# DUF4145 domain-containing protein (Pseudomonadota): single and paired changes in a 65-residue minibinder

The target was a DUF4145 domain-containing protein from Pseudomonadota.

Target sequence: MPLTTTGIAIQILSSLHTRKKFPNDCSVNDCKVVVNHLIRKFSEPLNRNGESAVMQSKEVLKNTASHTVRDHAVPVIVLLEQLLAWPEENLEIKSDNWKRVEEFLKKSLLIVEVTREEDRTLTKNGFQREMPEEWSNENNCLHLDPLARYKKSKIEIEV

Starting binder sequence: DSESSEEEIAEARRYFVENLLELDFSDEDDLELMQVLLQHLAFLGMSAEELSEVVARAARRNAER

The predicted pose of the binder on its target:
Amino acid sequence: MPLTTTGIAIQILSSLHTRKKFPNDCSVNDCKVVVNHLIRKFSEPLNRNGESAVMQSKEVLKNTASHTVRDHAVPVIVLLEQLLAWPEENLEIKSDNWKRVEEFLKKSLLIVEVTREEDRTLTKNGFQREMPEEWSNENNCLHLDPLARYKKSKIEIEV
Amino acid sequence: DSESSEEEIAEARRYFVENLLELDFSDEDDLELMQVLLQHLAFLGMSAEELSEVVARAARRNAER
């Protein structure tokens, strides 16, 4: 039986809850292993439900023969770090709390098909495993914009 | 504010068990994950006896693949 987006969100919340509740017995690294796995697994039911879009750069659309990369618009390590820093008041294993986790992932797990050269540009700009500083700035127009890495790298995405 | 209900914790345990039963024992990453999933089930209140039964179920599922 394939897991649902809700079921995965419950497991993520549960992992964060147990690390907080048992900090001497549940290591951060073990929590990272489980949560990283679950973030990556979340795409399966999201795609099955028709709730995700795979977007493409304009260069991919222009050049159908080019090699492409399916890129997480927000790197998975960034999503993991956001979840590891989840507010403690939201960590009880309750429906409102796992719905918050589920909605966060639905909004944040965006796949963008880019060319290999565009992927190399993201890495060159330091965005392989990070969002630009503007993404964390509440006063910036790129604040929490999942496409921030592409915009900062002048990679145009077909919407 | 309120603590998690027994029903909510039981639901979390069921999802962890289902995830564990789908692991591929020939995959090294899945074997590492199995150890951590068992640890989390223990933190959610699953007894050593229950954990052993889940492992046995997972092994049977793998043998059937």

The structures and the effects described here were all computed by a structure prediction model; no binding was measured.

## 1. E22K/L33E

The starting design served as the first reference. In it, binder Glu22 (helix 1) had no steady target contact, while binder Leu33 (helix 2) packed against target Val34 and His37. The variant was expected to be a weaker binder, and the reference stayed. The model found no reliable placement for it, so new contacts cannot be read. An acid in place of Leu33 probably suits apolar Val34 poorly, but the two changes were not separated.

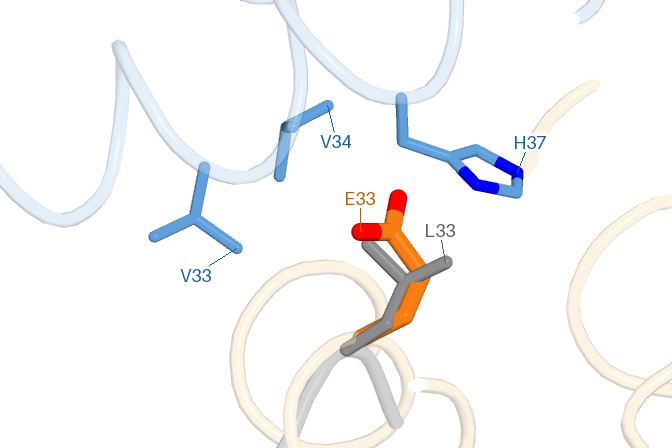
Close-up of L33E laid onto the earlier design's pose, with the old side chain gray, the new one orange and target Val33, Val34 and His37 blue. Only one of the repeated predictions is pictured each time, with dashes for its possible hydrogen bonds; the text counts only contacts that most of the models share.

## 2. E8I/H40M

Binder Glu8 (helix 1) lay against target Lys94 and Trp98. Binder His40 (helix 2) packed on target Ser15 and Thr18 and hydrogen-bonded to Thr18. In silico, the variant underperformed the reference, which was kept. Again no dependable pose emerged. Both changes removed polar groups, and Ile8 could no longer offer a negative charge to Lys94, a plausible part of the loss.

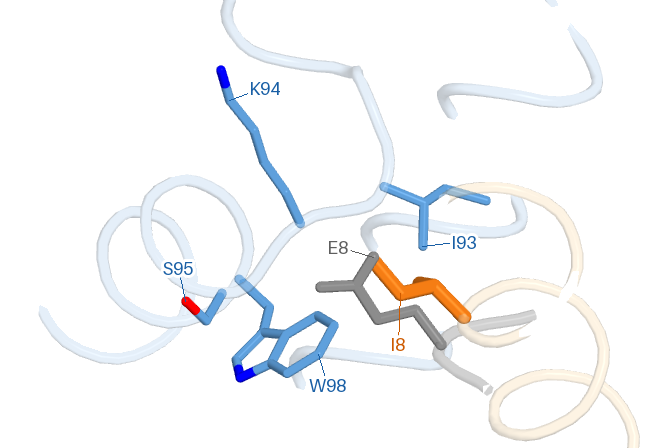
Close-up of E8I with target Ile93, Lys94, Ser95 and Trp98.

## 3. Y15R/L33V

Binder Tyr15 (helix 1) packed on target Gly7, Ile10 and Gln11; binder Leu33 packed on Val34 and His37. The predicted effect was positive, and this variant became the reference. Arg15 kept its packing on Gly7 and Ile10 and gained a hydrogen bond to target Thr4, while the smaller Val33 still packed on His37. Elsewhere, binder Glu22 gained a hydrogen bond to the backbone of target Met1, but binder Ser4 lost its bonds to Glu92. The new polar contact at Thr4 may have helped, though credit is shared between the changes.

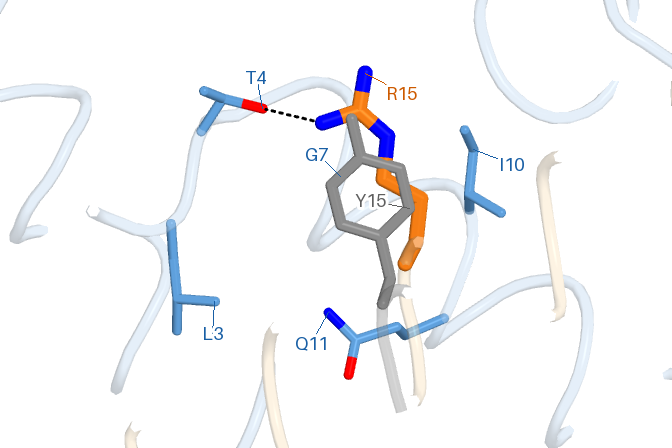
Close-up of Y15R with target Leu3, Thr4, Gly7, Ile10 and Gln11.

## 4. E22R/V33L

Binder Glu22 now hydrogen-bonded to the backbone of target Met1 and packed on Leu3; binder Val33 packed on His37. Computed binding went down sharply, so neither change was carried forward. The variant had no trustworthy pose. Since leucine had been accommodated at position 33 in the starting design, the charge reversal at position 22 is a reasonable suspect, but not a proven one.

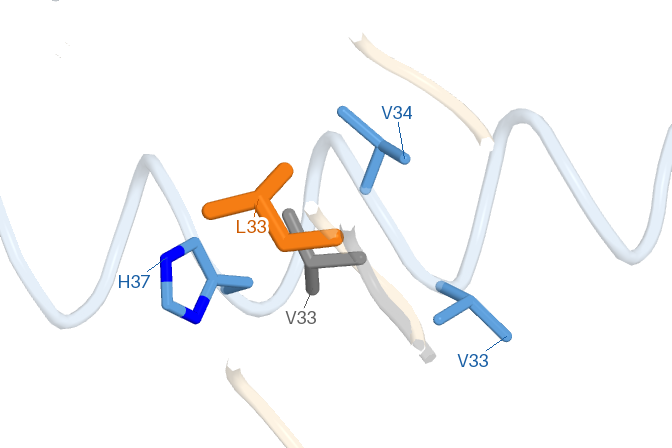
Close-up of V33L laid onto the earlier design's pose, with target Val33, Val34 and His37.

## 5. E8S/E32L

In the reference, binder Glu8 formed a salt bridge with target Lys94, hydrogen-bonded to the backbone of Ser95 and packed on Lys94 and Trp98. Binder Glu32 (helix 2) packed on target Val33. The variant was expected to be a much weaker binder, and the reference remained in place. The model could not position it with confidence. Serine is too short and uncharged to replace the salt bridge, which may account for some of the drop.

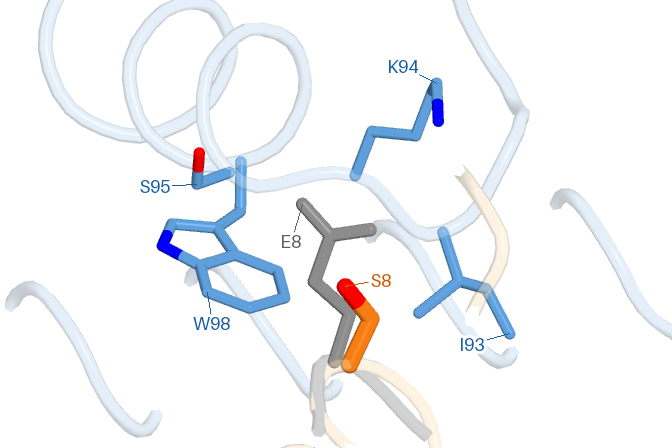
Close-up of E8S laid onto the earlier design's pose, with target Ile93, Lys94, Ser95 and Trp98.

## 6. E8R/L37Y

This pair altered the same Glu8, with its contacts to target Lys94, Ser95 and Trp98, and binder Leu37 (helix 2), which only grazed target Gln11 and Val34. The modelled interaction became far weaker, and the reference was retained. No settled pose was available. Arg8 would set a positive charge near positive Lys94, a likely source of repulsion; the share due to Tyr37 is unknown.

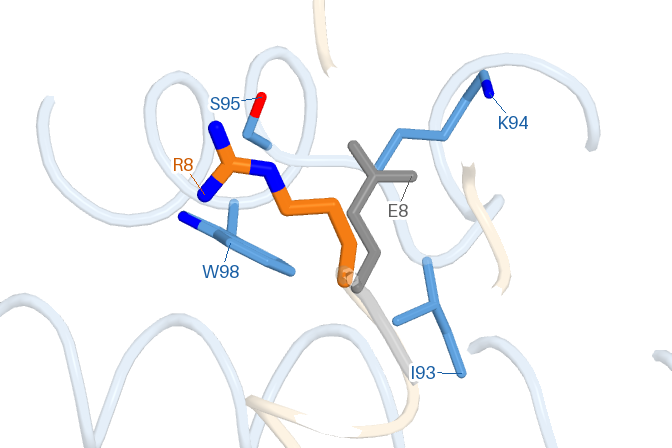
Close-up of E8R laid onto the earlier design's pose, with target Ile93, Lys94, Ser95 and Trp98.

## 7. D1S

Binder Asp1, in the N-terminal loop, had no steady contact with the target. Computed binding was essentially unchanged, and the reference was not replaced. Ser1 made no steady contact either, although nearby binder Ser4 lost its packing on target Ile93. A position this far from the target would be expected to matter little.

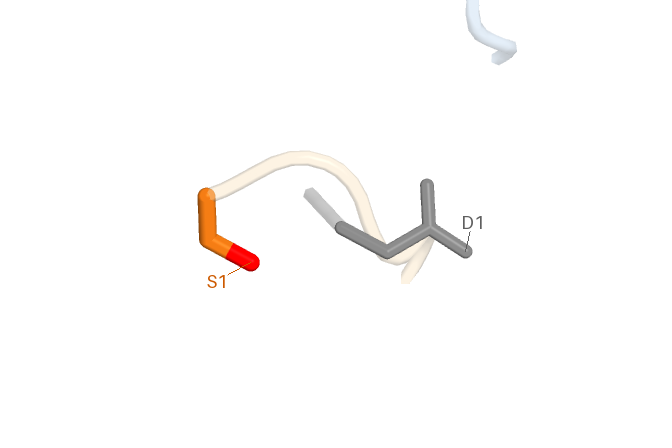
Close-up of D1S, with the old binder laid onto the new pose and no target residue close enough to be drawn.

## 8. E11D/E22L

Binder Glu11 (helix 1) packed on target Trp98; binder Glu22 bonded to the Met1 backbone and packed on Leu3. The predicted effect was neutral, leaving the reference as it was. The shorter Asp11 hardly reached Trp98, whereas Leu22 packed on target Met1, Pro2 and Leu3. Binder Glu8 lost its salt bridge with Lys94 but gained a hydrogen bond to Ser95. Apolar gains near Met1 may have offset polar losses elsewhere.

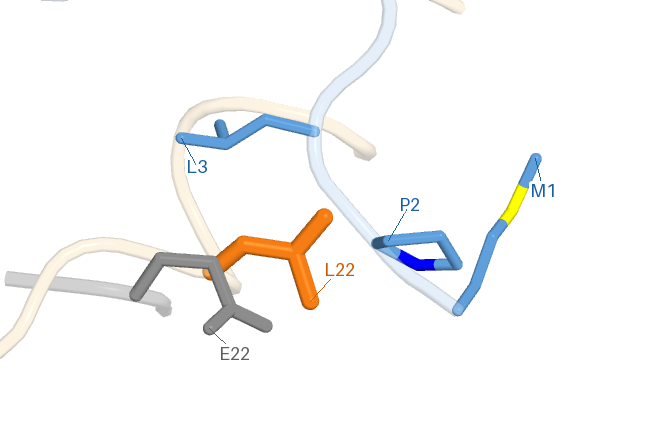
Close-up of E22L with target Met1, Pro2 and Leu3.

## 9. R15Q/E32Q

Binder Arg15 hydrogen-bonded to target Thr4 and packed on Gly7 and Ile10; binder Glu32 packed on Val33. The variant outperformed the reference in silico by a wide margin and took its place. Gln15 gave up Thr4 but packed on Gly7, Ile10 and Gln11, and its backbone hydrogen-bonded to Gln11. Gln32 still packed on Val33. Binder Asn19 gained a hydrogen bond to target His37, and binder Leu37 packed on Val34. Neutral side chains may suit these partly apolar surroundings better than charged ones, but the two changes were not tested apart.

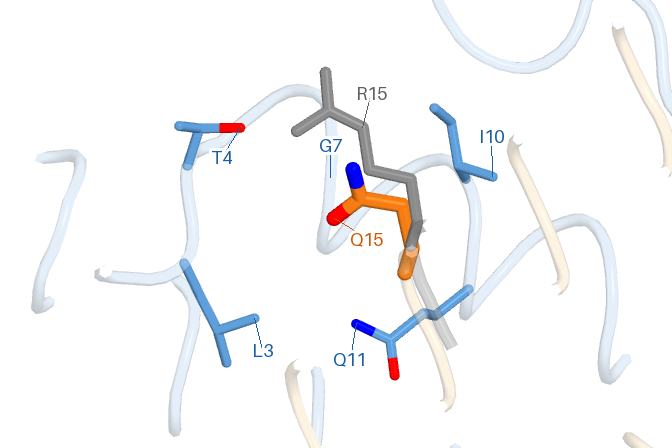
Close-up of R15Q with target Leu3, Thr4, Gly7, Ile10 and Gln11.

## 10. E8Y/Q39N

Binder Glu8 held its contacts to target Lys94, Ser95 and Trp98, and binder Gln39 (helix 2) hydrogen-bonded to the backbone of target Asp25. Predicted binding was about level with the reference, which was kept. Tyr8 packed on target Ile10, Ser14, Ile93 and Trp98 and hydrogen-bonded to the Ser14 backbone; Asn39 made no steady contact. Binder Glu22 formed a salt bridge with target Lys41 but also sat near the like charge of Glu44. The aromatic contacts of Tyr8 may have compensated for the lost polar ones.

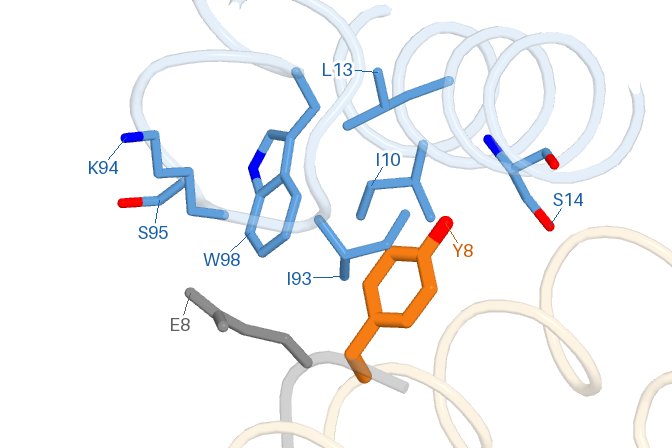
Close-up of E8Y with target Ile10, Leu13, Ser14, Ile93, Lys94, Ser95 and Trp98.

## 11. F16I/L23Y

Binder Phe16 (helix 1) packed on target Gln11 and Ser14; binder Leu23, in the loop after helix 1, only brushed His37. The variant was expected to be a weaker binder, and the reference stood. Ile16 packed on Ile10 and Gln11, and Tyr23 hydrogen-bonded to Gln11 and packed on Lys41. Meanwhile, binder Gln15 lost its packing on Gly7 and its backbone bond to Gln11. The bulkier Tyr23 may have disturbed that neighboring contact, though this pair alone cannot show it.

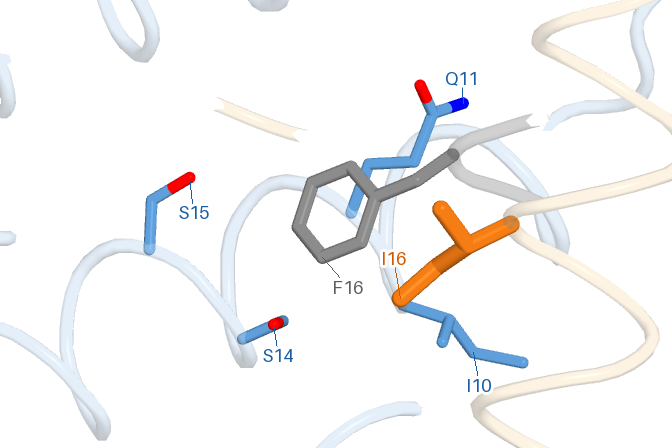
Close-up of F16I with target Ile10, Gln11, Ser14 and Ser15.

## 12. E8R/I9L

Glu8 again gave up its place beside target Lys94, this time together with binder Ile9 (helix 1), which packed on target Ile93. The predicted effect was strongly negative, and the reference was unchanged. The variant had no confident placement. Like charges at Arg8 and Lys94 offer a likely explanation, as leucine is a mild substitute for isoleucine, but the pair leaves this open.

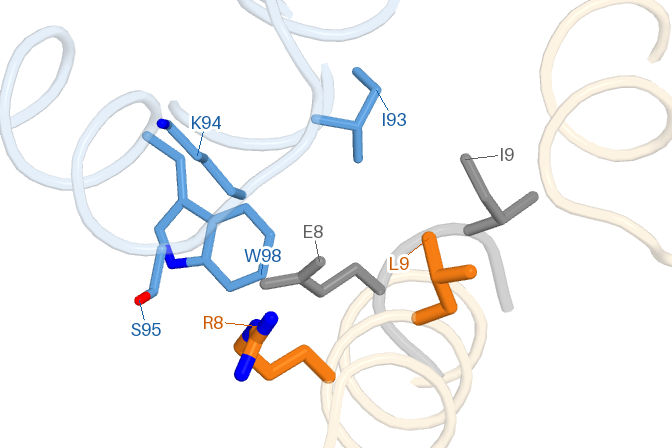
Close-up of E8R and I9L with target Ile93, Lys94, Ser95 and Trp98.

## 13. A12Q

Binder Ala12 (helix 1) lay lightly against target Ile10, Ser14 and Ile93. This single change sent computed binding down steeply, and the reference was kept. Gln12 hydrogen-bonded to Ser14 and packed on Ser14 and Ile93, yet binder Glu8 lost both its salt bridge with Lys94 and its packing there. The larger side chain probably needed room that this close contact does not offer.

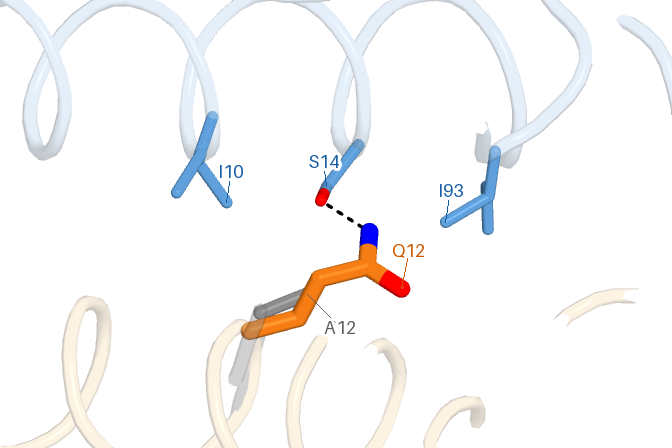
Close-up of A12Q with target Ile10, Ser14 and Ile93.

## 14. E11R/L23M

Binder Glu11 now touched target Ile10 and Trp98 only lightly, as binder Leu23 did His37. The variant underperformed the reference in silico and was not carried forward. Arg11 packed on Trp98, while Met23 made only faint contacts. Binder Glu8 lost its salt bridge with Lys94 and its packing on Trp98, keeping a new hydrogen bond to Ser95 as partial exchange. Adding positive charge near Lys94 may be unfavorable, but Met23 could also have contributed.

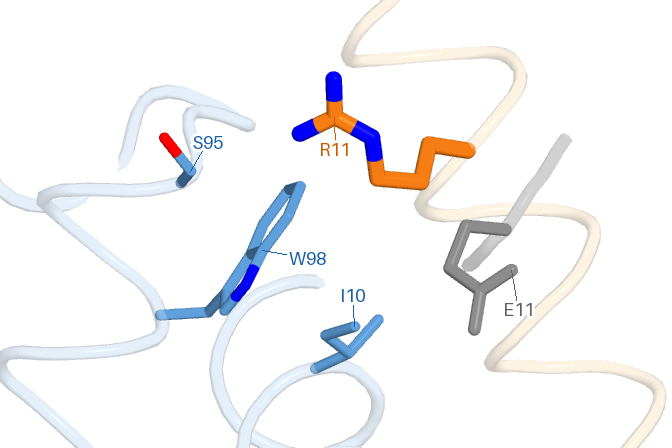
Close-up of E11R with target Ile10, Ser95 and Trp98.

## 15. F16I

Here the change at binder Phe16, which packed on target Gln11 and Ser14, was made alone. The modelled interaction got stronger, and the variant became the reference. Ile16 touched Gln11 and Ser14 only lightly, and binder Gln15 and Leu37 each lost some packing, so the contacts do not explain the gain. Compared with F16I/L23Y, this result does indicate that Tyr23 was predicted to be costly alongside Ile16.

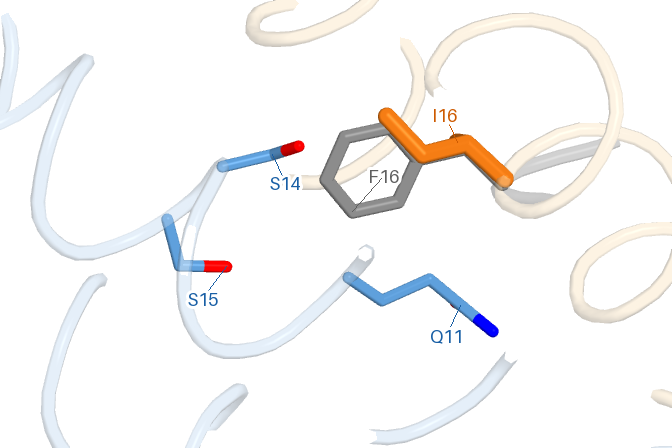
Close-up of F16I with target Gln11, Ser14 and Ser15.

## 16. S4Y/R61W

Binder Ser4, in the N-terminal loop, hydrogen-bonded to the backbone of target Ile93 and packed on that residue; binder Arg61 (helix 3) had no steady target contact. Computed binding fell heavily, and the reference held. No reliable pose was obtained. Tyrosine may be too large for the small serine's place, but the effect of Trp61 cannot be excluded.

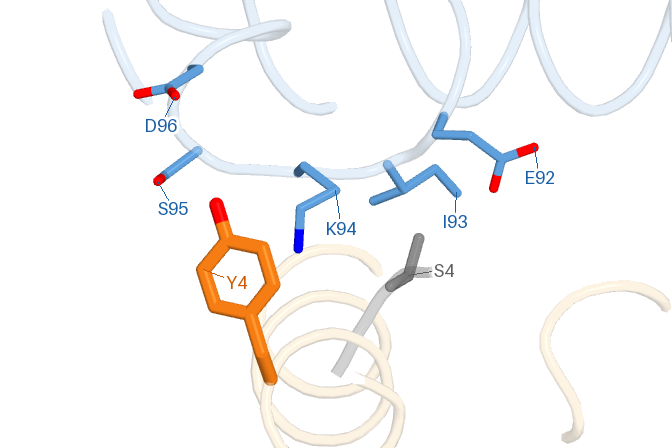
Close-up of S4Y laid onto the earlier design's pose, with target Glu92, Ile93, Lys94, Ser95 and Asp96.

## 17. V36I/L37Q

Binder Val36 (helix 2) packed on target Asp30 and Val34, and its neighbor Leu37 skimmed Gln11 and Val34. The variant was expected to be a stronger binder than the reference and replaced it. Ile36 added Val33 to its packing, and Gln37 hydrogen-bonded to Gln11 while packing on Val34. Binder Ser4 regained a hydrogen bond to Glu92, though binder Asn19 lost its bond to Gln11. A larger apolar side chain beside the valines and a polar one beside Gln11 both make chemical sense; their separate shares are unknown.

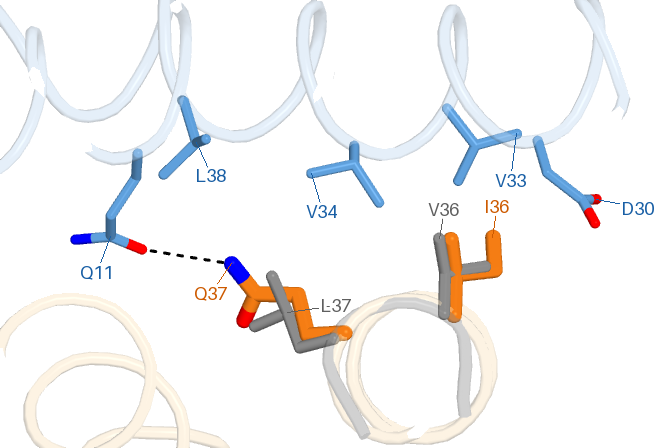
Close-up of V36I and L37Q with target Gln11, Asp30, Val33, Val34 and Leu38.

## The overall best design

The last variant was the overall best, with a large predicted gain over the starting design. It carried Y15Q, F16I, E32Q, L33V, V36I and L37Q.

Final binder sequence: DSESSEEEIAEARRQIVENLLELDFSDEDDLQVMQIQLQHLAFLGMSAEELSEVVARAARRNAER

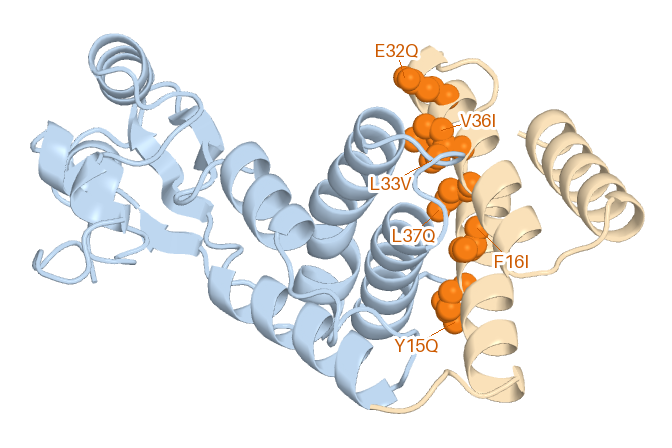
The whole final complex, with the target pale blue, the binder pale orange and the side chains that differ from the start shown as orange spheres.

## What this target wants from a binder

The predictions favor an acidic residue at binder position 8, where Glu8 meets target Lys94, Ser95 and Trp98. Serine, isoleucine and arginine there all accompanied losses and tyrosine broke even, but each was paired with another change. Near the same patch, they favor small residues: alanine at 12, where glutamine alone was costly, and, less certainly, serine at 4, beside Glu92 and Ile93.

In the middle of helix 1, they favor neutral, polar Gln15 against Gly7, Ile10 and Gln11, and Ile16 over phenylalanine, a gain seen in isolation but not explained by contacts. Leu23 is best not exchanged for tyrosine. At position 22, lysine and arginine came with losses, while leucine was tolerated; positive charge there looks risky, though never tested alone.

On helix 2, the favored pattern is apolar Val33 and Ile36 facing His37, Asp30, Val33 and Val34 of the target, with Gln32 and Gln37 alongside. An acid at 33 looks unfavorable. Gln39, His40 and Phe43 complete the interface around Ser15, Thr18, Phe22, Asp25 and Cys26; Phe43 was never varied, and the other two only within pairs, so keeping them is the cautious choice rather than a demonstrated need.